User: The target is a DUF1232 domain-containing protein from Parabacteroides: MNTNRIEDVPFEEVHEIEKYGTYYSDNRLWKKIERVAKKVGATVLLPVFTLYYMLQDDKVSLQHKAYIVGALGYFILPIDLIPDGILPVIGFTDDIAVMTLVLKLVKDSITPEIKARANQRVAEVMGTDNV

The starting design is a 74-residue minibinder: DEEAEEELADLEEDEETAEKILEIIAKREEAVKEAEEENGSEELAEAIEGLELFYNFFAILKQKVEAKKEQLQQ

Co-folded model of the target and the binder:
């Protein structure tokens, strides 16, 4: 029995997610990942893919999806493109912190399937031999 | 009653999460704004716009959580 379930959510009820998610898109996410994957490794990629697959899961609440969209959108911001001489490099520490906070918030909605998909995707993107 | 207590606990986690995220974004925005003042660039201006967008996004989430908490605590 599903209480507080929002299946087939009307467009109006997701307006807040979509409004702020206009910056977020799968295309921007994949472009960011391609640009930074070798630099950041699994420490950043695993949270990214975990949140990505949770965003696609119909069982994750709308409120939690809002936090997920926010965290992924923040990760997508192209601050990493600013030259080090102009902006002191903070790296991805802030992105990790934001994503970790959201992951902790949504931890009860992380299923074994989501974990498996995220781990598989990290392995595919890293493209490294299993040594 | 158990539903209300569980909802309040969830809202307290949401509020704490939003507060921590807002602090992170504000600190990064401050650093980018300082850099933009020294070396104005399109990339820095876009970063500032993006940081403000997501700061406001999480601030709205925090405000909604605060309102719901206040209703449950009356």
């Amino acid at each position: 029995m599903n209480t507080n379930r929002i299946e087939d959510v009307p467009f109006e009820e997701v307006h807040e997610i979509e409004k702020y998610g206009t910056y977020y898109s799968d295309n921007r996410l994949w472009k960011k990942i391609e640009r930074v994957a070798k630099k950041v490794g699994a420490t950043v990629l695993l949270p990214v893919f975990t949140l990505y697959y949770m965003l696609q899961d119909d069982k994750v609440s709308l409120q939690h999806k809002a936090y997920i969209v926010g965290a992924l959108g923040y990760f997508i911001l192209p601050i990493d493109l600013i030259p080090d001489g102009i902006l002191p490099v903070i790296g991805f520490t802030d992105d990790i912190a934001v994503m970790t906070l959201v992951l902790k918030l949504v931890k009860d909605s992380i299923t074994p399937e989501i974990k498996a998909r995220a781990n598989q995707r990290v392995a595919e993107v890293m493209g490294t031999d299993n040594v | 009653d158990e539903e209300a207590e569980e909802e309040l606990a969830d809202l307290e986690e949401d509020e704490e999460t939003a507060e921590k995220i807002l602090e992170i974004i504000a600190k990064r925005e401050e650093a980018v704004k300082e850099a933009e003042e020294e070396n104005g660039s399109e990339e820095l201006a876009e970063a500032i716009e993006g940081l403000e967008l997501f700061y406001n996004f999480f601030a709205i989430l925090k405000q909604k959580v605060e309102a719901k908490k206040e209703q449950l605590q009356q």

Where does it sit?

Expert: Its two helices cover a largely helical, hydrophobic site that includes target A66, Y67, G70, Y74, L101 and L105, along with acidic D94 and D95. All structures and binding effects here come from computational prediction, not experiment. Each variant is compared with the template, the best design so far.

User: What does L to A at position 61 do?

Expert: Binder L61 rests against target A66 and Y67. The predicted effect is strongly negative. Alanine keeps only Y67 and the binder shifts, suggesting that leucine's reach helps seat the second helix.

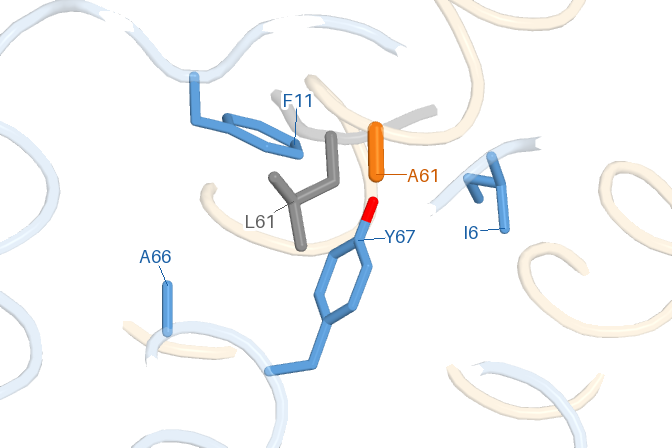
L to A at position 61 near target A66 and Y67, with the old side chain gray, the new one orange and target residues blue. The close-ups each come from a single predicted structure, whose polar contacts are dashed; some don't hold up in repeat predictions, and the text doesn't count them.

User: What about D to K at position 10 with L to I at position 51?

Expert: Binder D10 has no stable contact, while L51 touches target Y74, L77 and I79. The pair is predicted to be helpful and becomes the template. K10 grazes target D108, I51 keeps only I79, and binder E13 gains a salt bridge to target K104. A better charge match or isoleucine's shape could be responsible.

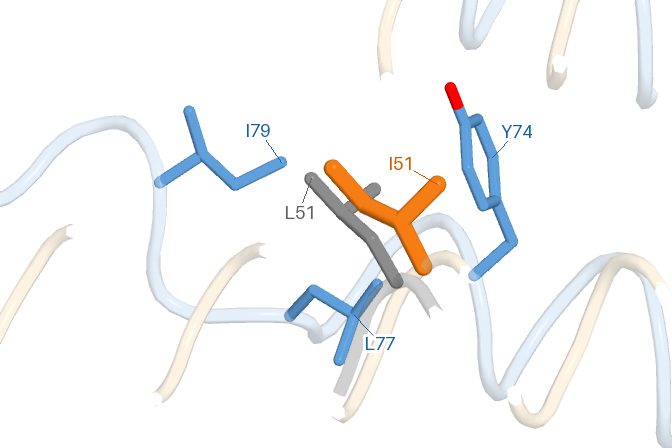
L to I at position 51 beside target Y74, L77 and I79.

User: And F to I at position 54?

Expert: Binder F54 lies across target Y20, Y23, G70, G73, Y74 and L77. The edit is predicted to be harmless, with no gain, so the template stays. Isoleucine loses Y20 and G70 but holds the rest, so an aromatic ring seems dispensable here.

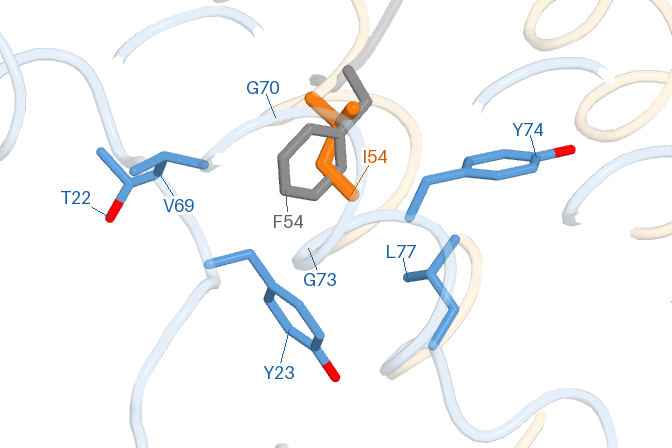
F to I at position 54 among target Y23, G70, G73, Y74 and L77.

User: How does A to R at position 31 fare?

Expert: Binder A31 only brushes target L87. The predicted effect is positive, and R31 joins the template. Arginine just reaches target P88, while binder D14 regains hydrogen bonds to target Q63 and Y67. So faint a local contact does not explain the gain.

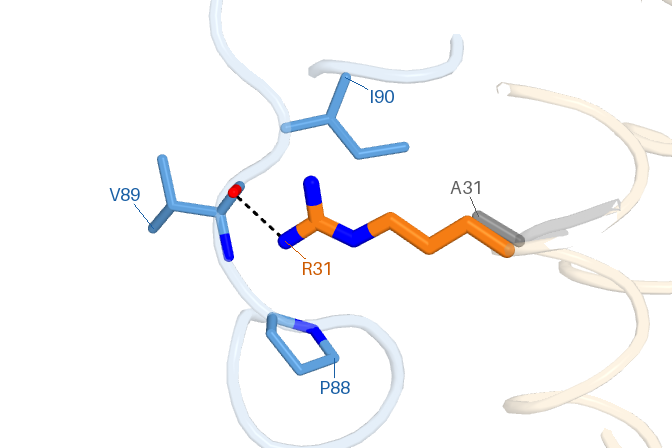
A to R at position 31 near target P88, V89 and I90.

User: What about K to Q at position 20 with I to L at position 51?

Expert: Binder K20 touches target L101, and I51 touches target I79. This variant is predicted to be harmful. Q20 keeps L101 and L51 recovers target Y74 and L77, but binder D14 loses its hydrogen bonds. Position 51 may prefer a side chain branched near the backbone, though neither edit is isolated.

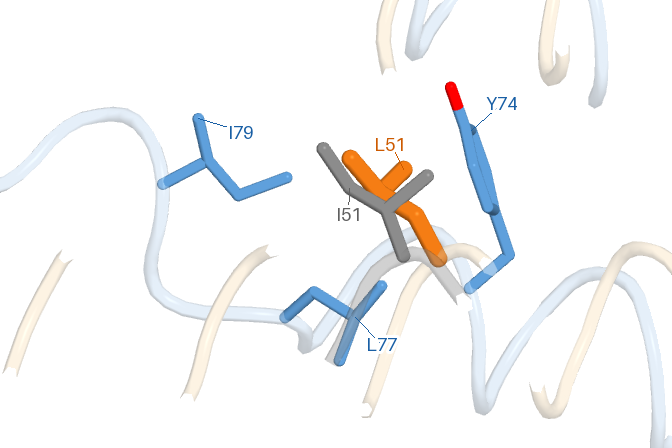
I to L at position 51 beside target Y74, L77 and I79.

User: And E to K at position 34, F to I at position 54 and L to S at position 61?

Expert: Binder E34 has no lasting contact, F54 covers the patch around target G73, and L61 meets target A66 and Y67. Together their predicted effect is negative. K34 stays free, I54 loses target Y23, and S61 loses A66. Serine is the likeliest cause, given the earlier single edits at 54 and 61.

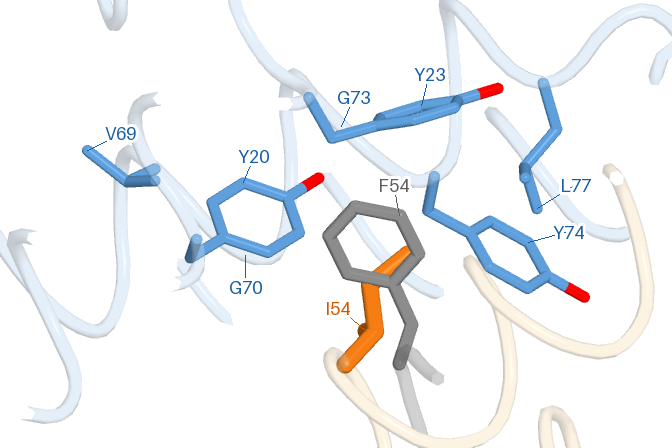
F to I at position 54 near target Y23, G70, G73, Y74 and L77.

User: What does L to S at position 61 do alone?

Expert: The leucine again starts against target A66 and Y67. Replacing it is predicted to be very harmful. Like alanine, serine retains only Y67, which points to a need for hydrophobic bulk. The contacts do not explain why the preceding combination suffers less.

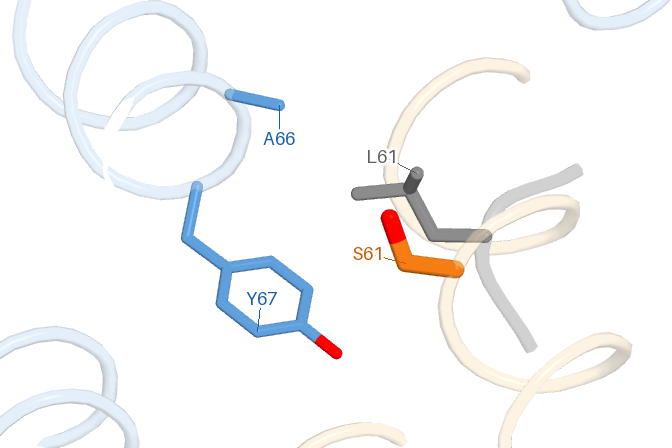
L to S at position 61 beside target A66 and Y67.

User: How about A to S at position 47?

Expert: Binder A47 lightly touches target I79 and I82. The predicted effect is negative. Serine makes the same faint contacts, so the cost may come from placing a hydroxyl beside nonpolar side chains that cannot hydrogen-bond with it.

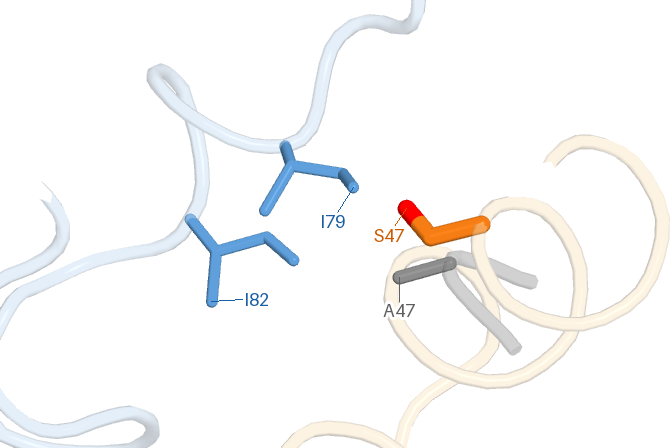
A to S at position 47 near target I79 and I82.

User: What about I to L at position 25, E to Q at position 43 and F to L at position 57?

Expert: Binder I25 meets target Y74, E43 grazes target I82, and F57 spans target Y20, A66 and G70. The set is predicted to be harmful. L25 keeps Y74 and Q43 remains peripheral, but L57 holds only Y20. Losing the ring's reach over the target's small alanine and glycine is a plausible, unisolated cause.

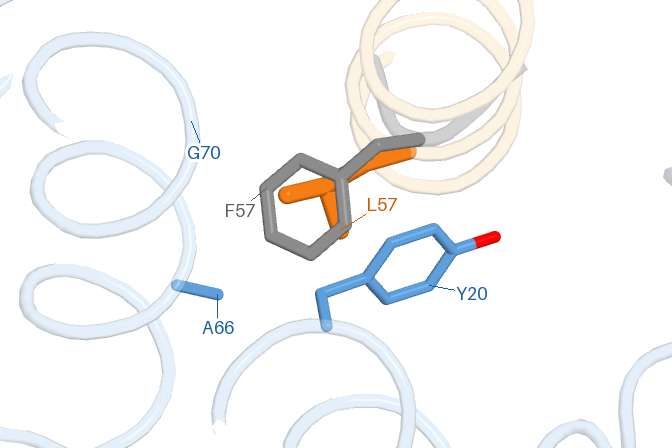
F to L at position 57 beside target Y20, A66 and G70.

User: And I to F at position 21, I to W at position 25 and R to N at position 31?

Expert: Binder I21 sits on target V98 and L101, I25 on target Y74, and R31 skims target P88. The predicted effect is severely negative. The binder cannot be placed reliably, so its new contacts are unknown. The larger rings may overcrowd the interface.

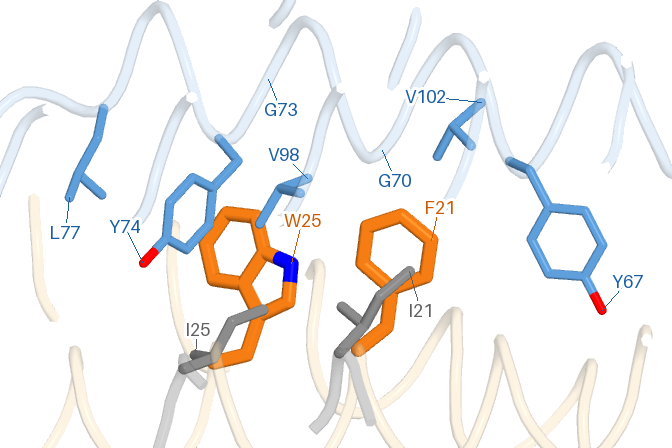
I to F at position 21 and I to W at position 25, with target Y67, Y74, V98 and V102.

User: What does E to K at position 38 do?

Expert: Binder E38 makes no consistent target contact. The predicted effect is neutral, leaving the template unchanged. Lysine finds no partner either, probably why the charge reversal matters little.

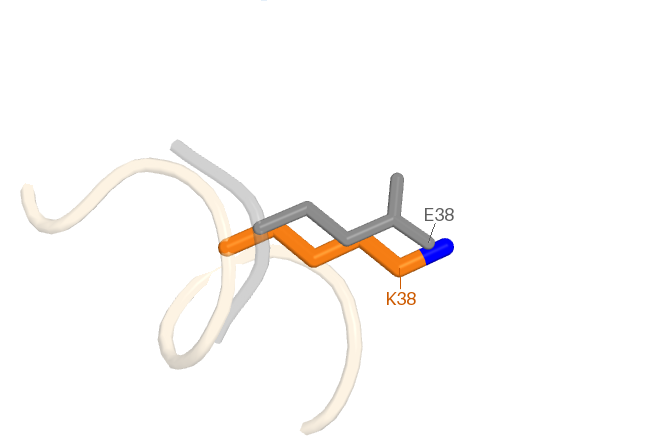
E to K at position 38, with no target residue close enough to draw.

User: How about R to V at position 28, F to Y at position 54 and L to Y at position 61?

Expert: Binder R28 forms salt bridges with target D94 and D95 and a hydrogen bond to the G91 backbone. F54 covers the target's G73 patch, and L61 meets target A66 and Y67. The variant is predicted to be highly harmful. The binder shifts, and V28 loses those polar bonds. Y54 hydrogen-bonds to the target's Y20 backbone, while Y61 trades A66 for target I6 and L105. Lost charge pairing or crowding at 61 could each contribute.

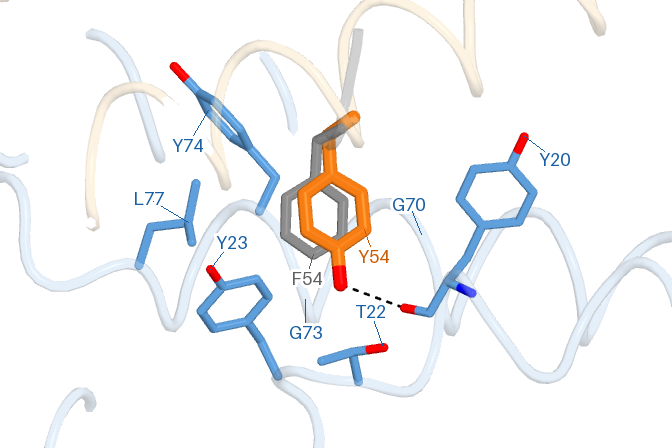
F to Y at position 54 among target Y20, Y23, G73 and Y74.

User: What about T to L at position 17, A to L at position 18 and F to I at position 54?

Expert: Binder T17 touches target L101 and L105, A18 touches target Y67, and F54 covers its usual patch. The predicted effect is positive, and all three enter the template. L17 meets target K104 and L105, L18 bridges target Y67 and L105, and I54 gives up target G70. Since I54 alone is neutral on an earlier template, added hydrophobic packing from one or both leucines probably supplies the gain.

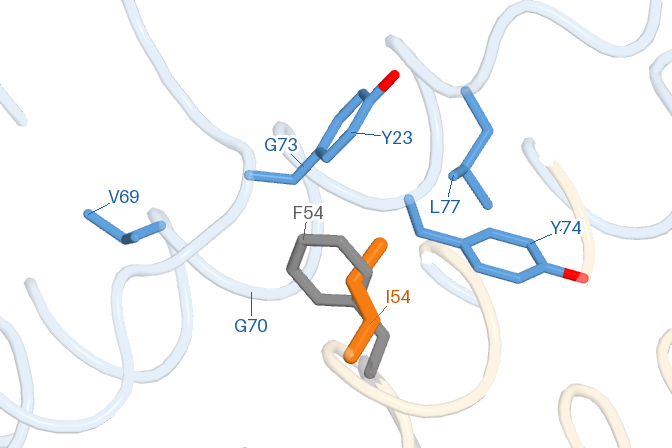
F to I at position 54 beside target Y23, G70, G73, Y74 and L77.

User: And L to I at position 17 with I to K at position 25?

Expert: Binder L17 lies against target K104 and L105, and I25 against target Y74. Here the predicted effect is strongly negative. The new isoleucine exchanges K104 for target L101, and K25 still meets Y74. Burying a charge in hydrophobic surroundings may be the problem, though the edits are not separated.

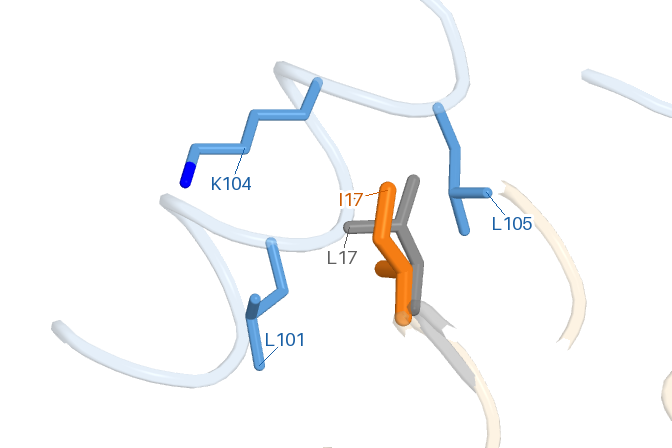
L to I at position 17 near target L101, K104 and L105.

User: How does K to L at position 20 with R to M at position 31 fare?

Expert: Binder K20 rests on target L101, while R31 now brushes target L87 and V89. The pair is predicted to be very harmful. No trustworthy placement emerges, so contacts cannot explain it. Both edits remove a positive charge, which might matter near the target's aspartates.

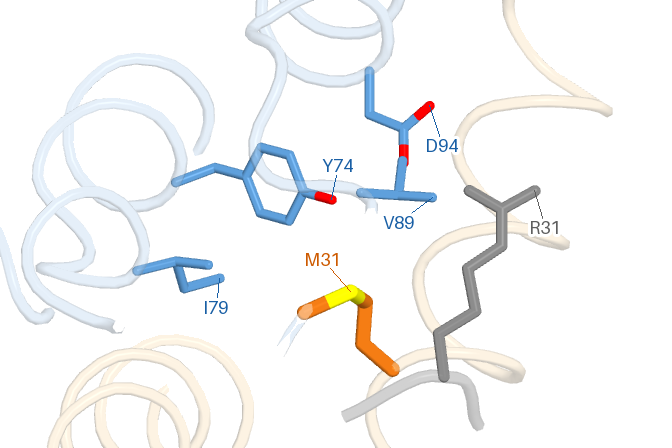
R to M at position 31, overlaid on the earlier design's pose, with target Y74, I79, V89 and D94.

User: What about E to D at position 43 with I to T at position 51?

Expert: In this template, binder E43 has no stable contact and I51 only skims target L77 and I79. These edits are predicted to be harmless, but are not carried forward. D43 meets target L81, T51 grazes L77, and binder E46 gains a hydrogen bond to target Y23. Threonine branches like isoleucine, which may suffice at this lightly packed spot.

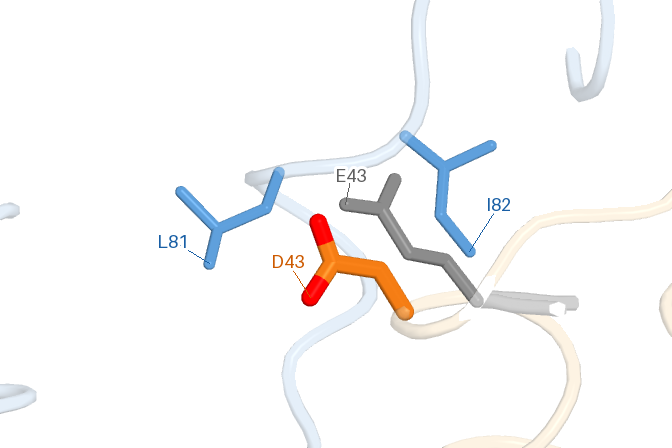
E to D at position 43 beside target L81 and I82.

User: And L to H at position 53?

Expert: Binder L53 makes glancing contact with target Y20 and G21. The predicted effect is neutral, and the template stands. Histidine still brushes Y20, suggesting a rim position that tolerates polarity.

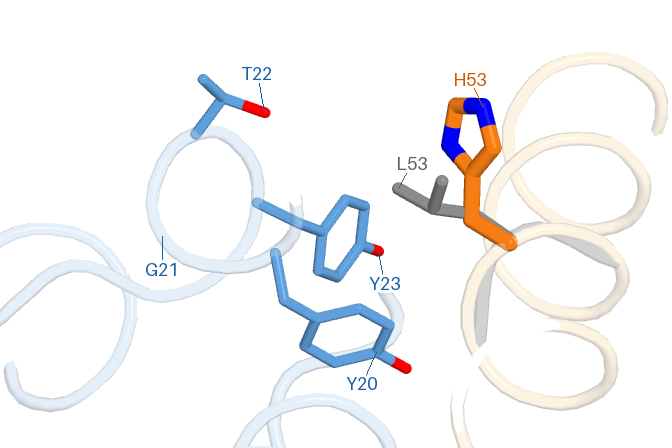
L to H at position 53 near target Y20, G21, T22 and Y23.

User: Which design is best overall?

Expert: The current template is predicted to bind far better than the start: DEEAEEELAKLEEDEELLEKILEIIAKREERVKEAEEENGSEELAEAIEGIELIYNFFAILKQKVEAKKEQLQQ

It carries the new residues K10, L17, L18, R31, I51 and I54.

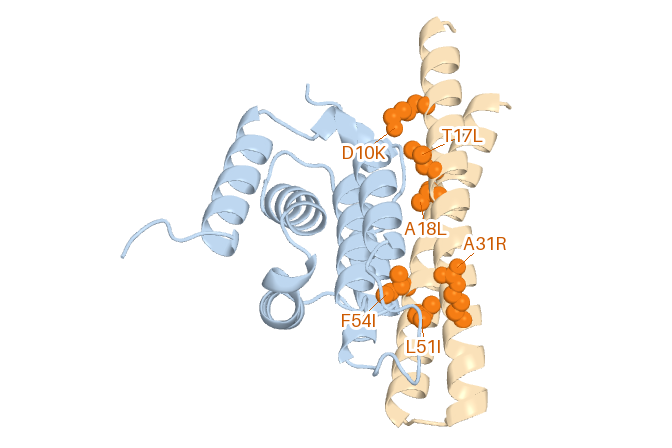
The final complex, with the target pale blue, the binder pale orange and side chains that differ from the start as orange spheres.

User: What does this target want from a binder?

Expert: The predictions favor a hydrophobic face spanning both helices, with binder R28 paired to target D94 and D95. On the first helix, that means leucines at 17 and 18 against target L105, and isoleucines at 21, 24 and 25 against target L101, V98 and Y74. On the second, they favor isoleucine or phenylalanine at 54, retain F57 and F58 over target G70, and most clearly support leucine at 61. Arginine at 31 is also favored, for unclear reasons. Binder D14's hydrogen bonds appear optional, since the best design lacks them, and positions 38 and 53 tolerate the edits tried.

The predictions disfavor small side chains at 61 and serine at 47. Less certainly, because the evidence comes from combined edits, they argue against shrinking binder F57, putting large rings at 21 and 25, placing a charge at 25, or removing the positive charges at 20, 28 and 31.